The surface this binder covers on its target, a class I SAM-dependent methyltransferase from Bacteroidota, joins a helical patch near the N-terminus to a long run of loops. All structures and binding effects here are computed; none is measured.

Target: MSTEQVFTEIYRSKHWKSTDNVSGPGSELKQTETLIRELNVLFNELNIVSVLDIPCGNFHWMQKVNLSKIKYIGGDIVEDLIISNKKKYQESENLKFIVLNLITDPLPQCDIIIVRDCLVHFSNKDITDAILNIKSSGSKYLLTTTFTNHRMNGDILTGDWRPLNLQTKPFKFSAPSLVINENCTECNGEYKDKSMALWEISKL

Starting binder: SEFKPYENSPRFNKLLKGLMWQLELMPDQYKEYDDGVDIEVESYSEDEIVLIVTFSRPGGSRKLRVTASLDEDGDPQFKVERLN

In silico complex, binder last:
Amino acid sequence: MSTEQVFTEIYRSKHWKSTDNVSGPGSELKQTETLIRELNVLFNELNIVSVLDIPCGNFHWMQKVNLSKIKYIGGDIVEDLIISNKKKYQESENLKFIVLNLITDPLPQCDIIIVRDCLVHFSNKDITDAILNIKSSGSKYLLTTTFTNHRMNGDILTGDWRPLNLQTKPFKFSAPSLVINENCTECNGEYKDKSMALWEISKL
Amino acid sequence: SEFKPYENSPRFNKLLKGLMWQLELMPDQYKEYDDGVDIEVESYSEDEIVLIVTFSRPGGSRKLRVTASLDEDGDPQFKVERLN
Repeated sequence: MSTEQVFTEIYRSKHWKSTDNVSGPGSELKQTETLIRELNVLFNELNIVSVLDIPCGNFHWMQKVNLSKIKYIGGDIVEDLIISNKKKYQESENLKFIVLNLITDPLPQCDIIIVRDCLVHFSNKDITDAILNIKSSGSKYLLTTTFTNHRMNGDILTGDWRPLNLQTKPFKFSAPSLVINENCTECNGEYKDKSMALWEISKL
Repeated sequence: SEFKPYENSPRFNKLLKGLMWQLELMPDQYKEYDDGVDIEVESYSEDEIVLIVTFSRPGGSRKLRVTASLDEDGDPQFKVERLN
């Protein structure tokens, strides 16, 4: 039996192949309610006064966070989305939207950089480059998506998706200062460990 | 068969288990390629396996090079590259 035949047989076996376990996004505002509440507490406890939220998307969930004491910058690579946000939300010295590439553009220095539901779409190489760029910003904290119980990270083409644990190889982040479990119920609870975790950038 | 030099190697068995796990992630990403998958071994050693994986659909395919290798600690690491 050739090596190709062996791997082809293994792939085609039922234990390899079974699942359409990708679900659409949870439409439940309840999952963002927990995150919104915990962000309000976090910003107060850490005396956060400046935030880079990248990608900011359409700003729907973040606008429900108490940003009244915060200089907020929403960054996104999608220019049309930034234009739309500028029209929908009145910009001020404390609320700005800019076109920004997390991997390649100089990032504004903020007390905290929030990167939600983003790195799960990046290849391992693009994650590494984004982390280097985040470190170059001089910002204090990174709050980003991680799947706390996943033991290994696979690789993907950027644009695909996989659960990502930043504490495991190849990224090996130290233990985070804080973990906010998002209470994700998607895919029959397979992603119960989906969280936002906080790291000091100087320690990455 | 062709893996016989390594079939009793704990290092190779760890690598192979890791590669199998990596391959199990991929079907969700390529659900639209439902005409099947073909896997061809490009090369292998005790510390590295390189596959060419082709997902097919009517009118096209996605061809990937999937590499599993052992790092300095003997743990599997993965790389996925688009070929087409």

The binder has a helix and four strands. Its helix sets leucines against target Phe7 and reaches the loops from Met152 to Trp161. Binder Val80 pairs its backbone with target Asp155, while Asp71, Asp73 and Asp75 form salt bridges with target Lys169. Below, mutated residues are the binder's and their partners are the target's.

What does Glu24Lys/Leu51Ile do to the starting design?

Result: Predicted affinity holds level, so the start remains the running best. Helix residue Glu24 has no stable partner, and lysine only grazes Ser13 and His15, which may explain why charge reversal is tolerated. In the second strand, isoleucine keeps leucine's hydrophobic contact with Phe7.

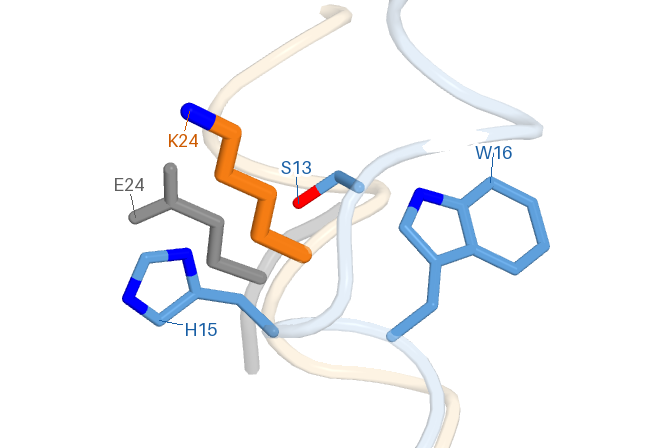
Glu24Lys near target Ser13, His15 and Trp16, with the old side chain gray, the new one orange and target residues blue. Only one of the repeated predictions is pictured each time, with dashes for its possible hydrogen bonds; only those that persist from model to model count as bonds in the text.

How does Trp21Phe/Ser69Ala fare?

Result: The calculation favors this variant, which becomes the running best. On the helix, tryptophan spans Met152, Asn153 and Gly154, whereas phenylalanine rests on Met152 alone. The smaller ring may fit this loop more easily. Strand position 69 has no lasting target contact as serine or alanine, but neither mutation is tested alone, so the credit cannot be assigned.

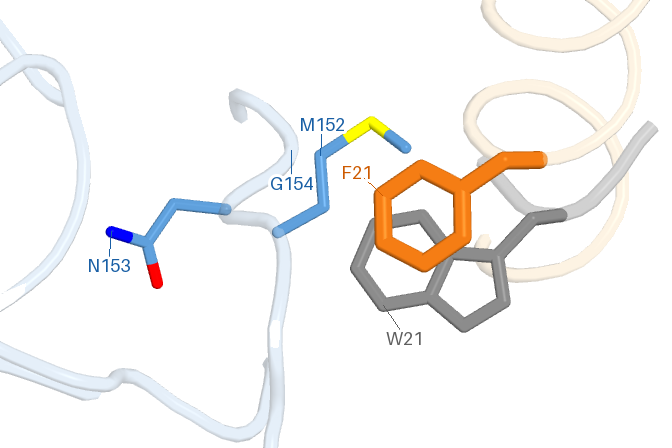
Trp21Phe beside target Met152, Asn153 and Gly154.

What follows from Glu2Asn/Val37Leu?

Result: The calculation has no preference, and the running best stands. Asparagine removes a negative charge near Glu4 but gives up a contact with Thr3. In the first strand, leucine loses valine's packing against Tyr11. Relief of repulsion may offset these losses, or all may matter little.

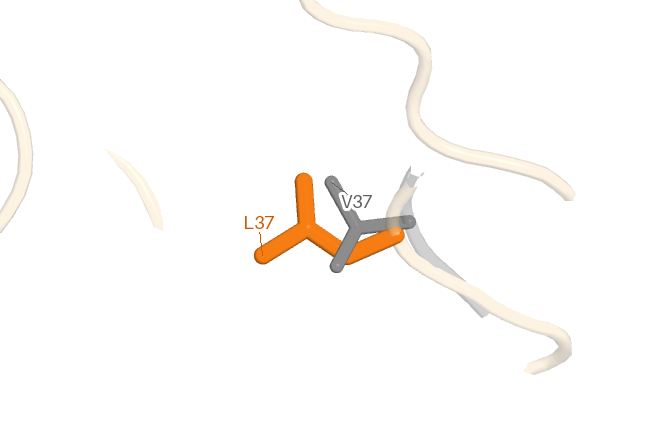
Val37Leu, with the old binder overlaid on the new pose and no target residue close enough to draw.

What about Leu16Phe/Gln22Thr, both on the helix?

Result: Predicted affinity falls sharply, and the pair is dropped. Phe16 keeps leucine's contact with Phe7 and adds Ile10. Gln22 hydrogen-bonds to the Asp155 backbone, whereas the short, branched threonine merely brushes Gly154 and Asp155. The lost bond is a plausible cause, though a poor fit of the new ring could contribute.

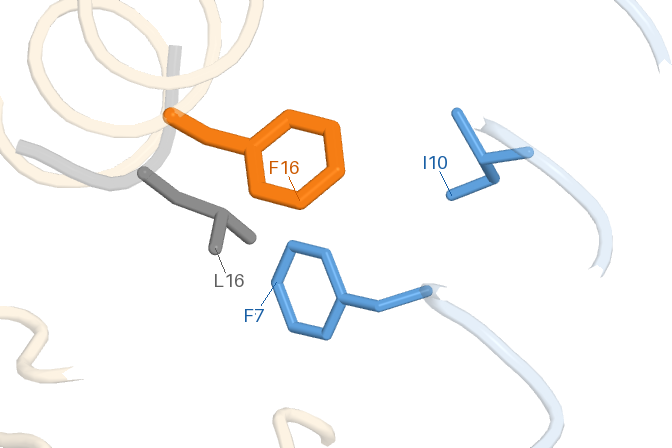
Leu16Phe against target Phe7 and Ile10.

How does the helix take Pro27Ile/Gln29Lys?

Result: It performs comparably in silico and is not kept. Isoleucine gives up proline's contacts with Tyr11, Lys14 and His15. Lys29 still lies against Asp160 but trades glutamine's hydrogen bond to the Trp161 backbone for a salt bridge with Asp160. Complementary charge brings no net gain in this pairing.

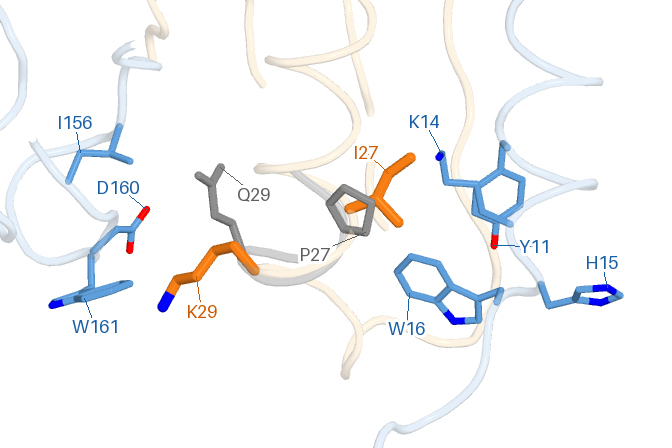
Pro27Ile/Gln29Lys with target Tyr11, Lys14, His15, Asp160 and Trp161.

And Pro27Phe/Gln29Asn, at the same positions?

Result: Predicted affinity rises, and both mutations join the running best. Phe27 also loses proline's contacts, only skimming Trp16. Asn29 preserves both the packing on Asp160 and the bond to the Trp161 backbone. A shorter amide may hold that bond with less flexibility to lose, and replacing proline may ease the helix, but the two contributions cannot be separated.

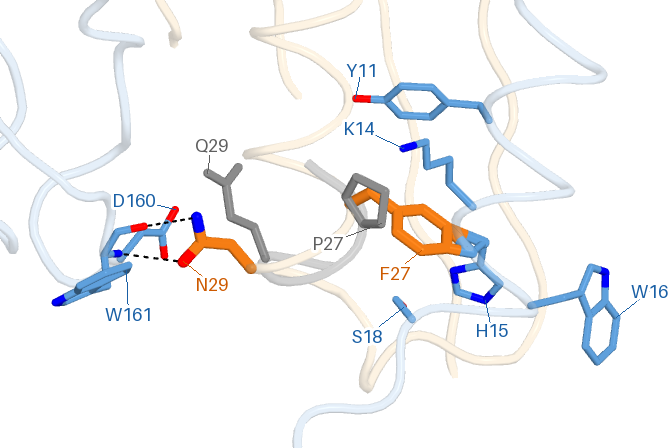
Pro27Phe/Gln29Asn with target Tyr11, His15, Trp16, Asp160 and Trp161.

What happens with Gly36Thr/Glu81Phe, both in strands?

Result: This variant underperforms in silico and is set aside. Position 36 has no stable partner either way, and position 81 only grazes Leu157 as glutamate or phenylalanine. The binder shifts, and its Gln77 leaves Lys169. The mutated residues' contacts do not explain the decline; glycine may permit a backbone shape that threonine resists.

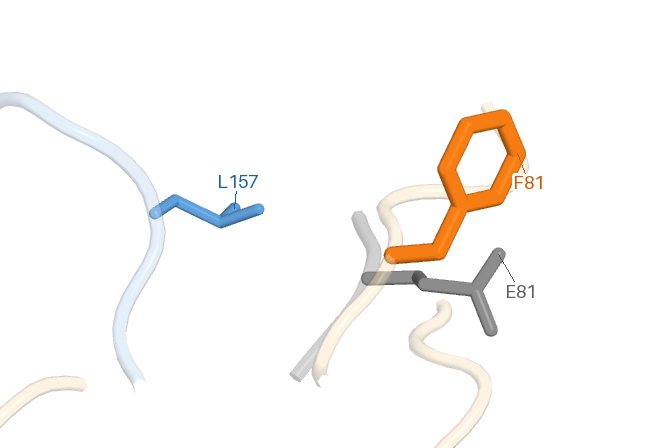
Glu81Phe near target Leu157.

What is the effect of Leu25Gln/Met26Ile on the helix?

Result: Predicted binding stays about the same, as does the running best. Leu25 lies against Gly154 and Arg162; glutamine keeps the Arg162 contact and hydrogen-bonds to the Gly154 backbone. This spot seems to accept either hydrophobic or polar chemistry. Neither residue at 26 engages the target consistently.

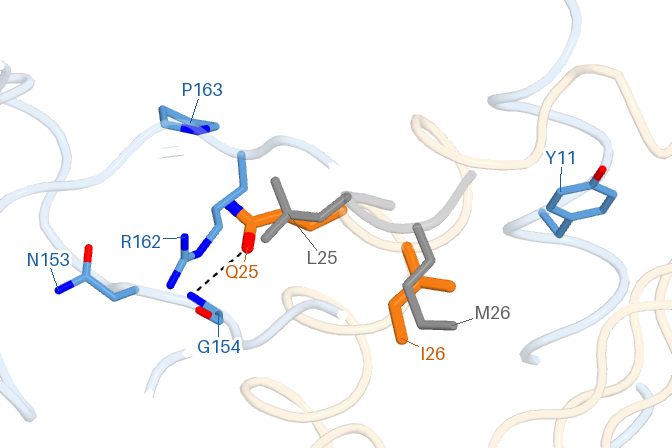
Leu25Gln/Met26Ile with target Tyr11, Gly154 and Arg162.

How does the N-terminal loop respond to Glu2Tyr/Phe3Gln?

Result: The variant is neither favored nor disfavored by the calculation, and is not adopted. Position 2 lacks a stable partner before and after. Glutamine abandons the Phe3 ring's contacts with Thr3 and Phe7, and the binder repositions, suggesting that this packing is dispensable.

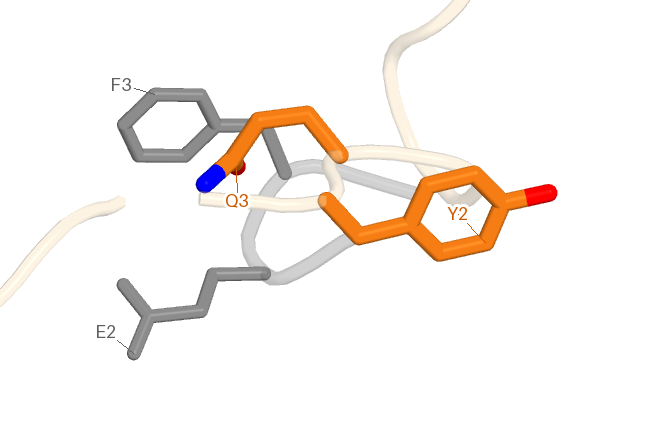
Glu2Tyr/Phe3Gln, with the old binder overlaid on the new pose and no target residue within drawing range.

What comes of Gln22Asn/Lys31Arg?

Result: Predicted affinity hardly moves, so the running best stays. Asparagine retains glutamine's bond to the Asp155 backbone and adds contact with Gly154, so a shorter amide appears adequate. Loop position 31 stays positive and without a regular partner.

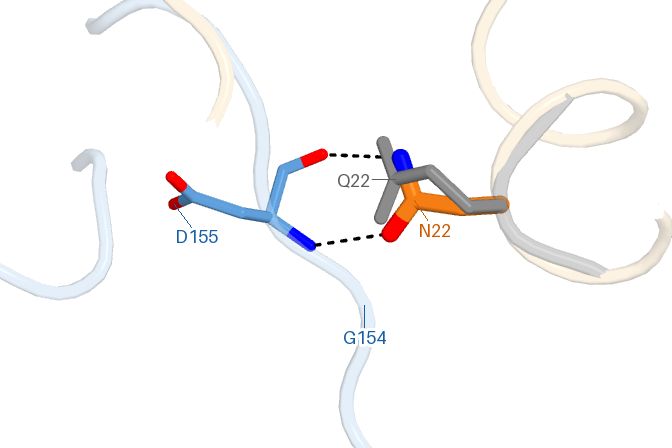
Gln22Asn by target Gly154 and Asp155, with the old binder overlaid on the new pose.

Where does Leu16Tyr/Tyr30Asn lead?

Result: It draws level in silico and is left behind. Tyr16 loses leucine's contacts with Thr3 and Phe7, and Asn30 loses tyrosine's hydrogen bond to Asp160. In the shifted pose, binder Arg62 forms a salt bridge with Asp160 and binder Leu25 meets Ile156, which may compensate.

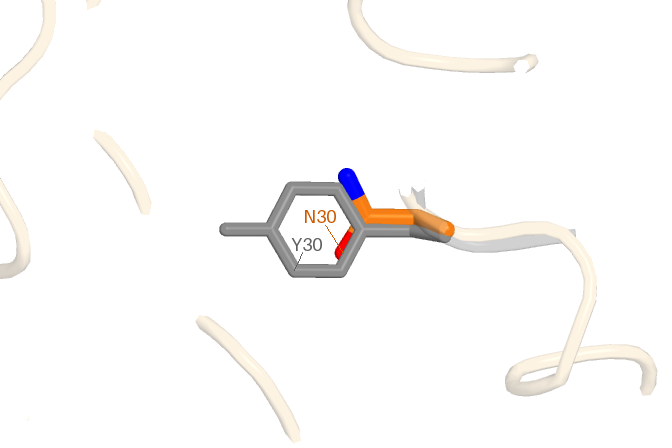
Tyr30Asn, with the old binder overlaid on the new pose and no target residue near enough to show.

How does Gln22Asn/Leu64Gln compare?

Result: The calculation finds little difference, and nothing is carried forward. Asn22 again bonds to the Asp155 backbone and touches Gly154. In the third strand, glutamine rests on Leu157 as leucine does, perhaps using its methylene groups.

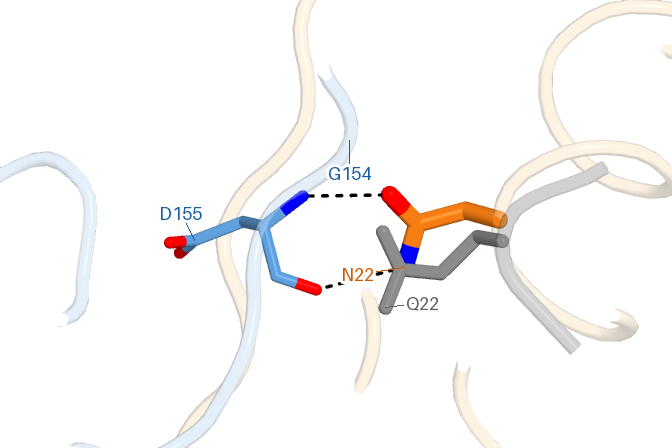
Gln22Asn beside target Gly154 and Asp155.

What does Ile39Leu/Phe55His do in the strands?

Result: The pair is disfavored by the calculation and discarded. Leucine loses isoleucine's faint contact with Tyr11, while position 55 has no stable target contact either way. The binder moves, and Asp160 exchanges its bond with binder Tyr30 for a salt bridge with Arg62. The previous such exchange cost nothing overall, so disturbed packing within the binder is a possible cause.

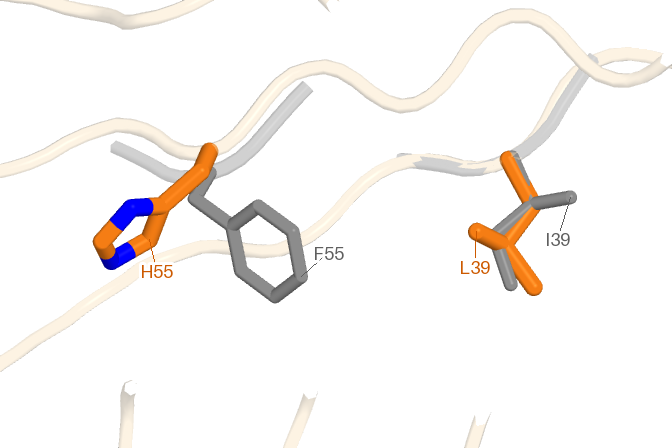
Ile39Leu/Phe55His, with the old binder overlaid on the new pose and no target residue close enough to draw.

What is the outcome of Gln22Arg/Gly36Tyr?

Result: The variant badly underperforms in silico, leaving the running best in place. Arginine keeps the bond to the Asp155 backbone, and Tyr36, like glycine, finds no stable partner. Yet the pose changes: binder Leu25, Leu64 and Gln77 leave Gly154, Leu157 and Lys169, respectively, while other contacts form. Arginine's bulk or the loss of glycine could be responsible; the backbone bond alone appears insufficient.

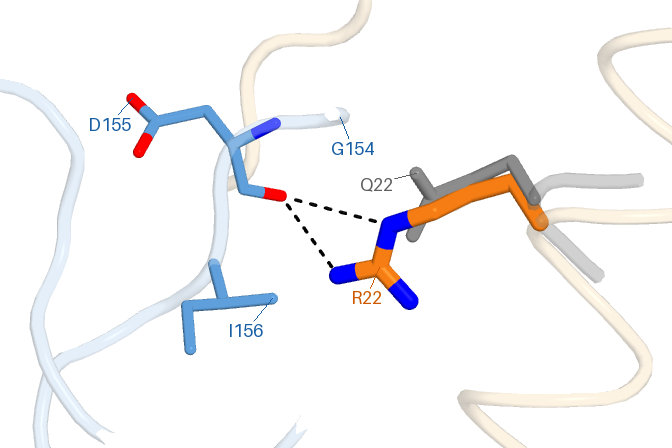
Gln22Arg with target Gly154, Asp155 and Ile156.

How does Tyr33Phe/Asp34Asn fare in the loop after the helix?

Result: Predicted affinity is essentially unchanged, and the pair is not retained. Position 33 has no lasting contact with or without its hydroxyl, and asparagine loses only aspartate's slight touch on His15. Both seem peripheral.

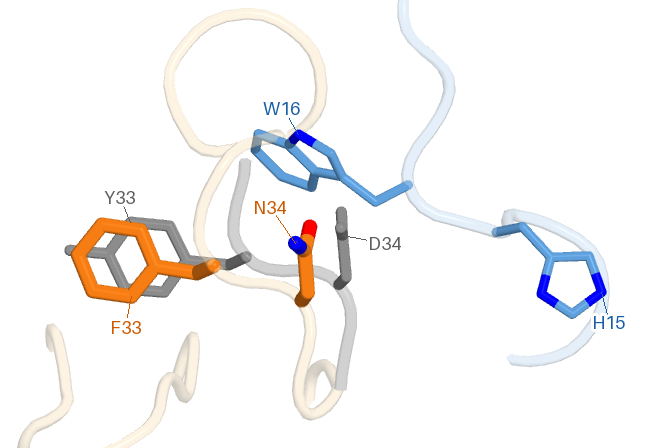
Tyr33Phe/Asp34Asn near target His15 and Trp16.

The best design overall carries Trp21Phe/Pro27Phe/Gln29Asn/Ser69Ala. The calculation strongly favors it over the start and models its interface with confidence.

Final binder: SEFKPYENSPRFNKLLKGLMFQLELMFDNYKEYDDGVDIEVESYSEDEIVLIVTFSRPGGSRKLRVTAALDEDGDPQFKVERLN

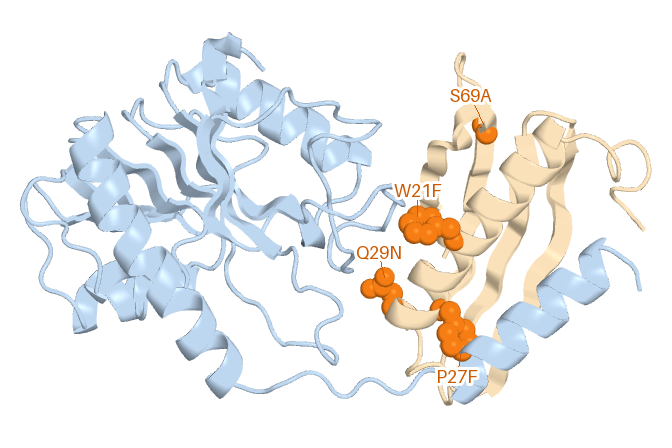
The final complex, with the target pale blue, the binder pale orange and side chains that differ from the start as orange spheres.

The predictions favor a binder that offers small amides to the target's loop backbone: glutamine or asparagine at 22 for Asp155, and asparagine at 29 for Trp161, alongside Phe27. They also favor phenylalanine at 21 against Met152 and Asn153, alongside Ala69. Binder Leu16 and Leu19 cover target Phe7, Leu64 and Val80 meet Leu157, and Tyr30 bonds to Asp160, though substitutions at 16, 30 and 64 can be tolerated. Val80's backbone pairing and the aspartates around Lys169 persist, but are never tested by mutation.

The predictions argue against threonine or arginine at 22, replacing Gly36, and Ile39Leu/Phe55His. Each warning rests on paired mutations, so the responsible residue remains uncertain.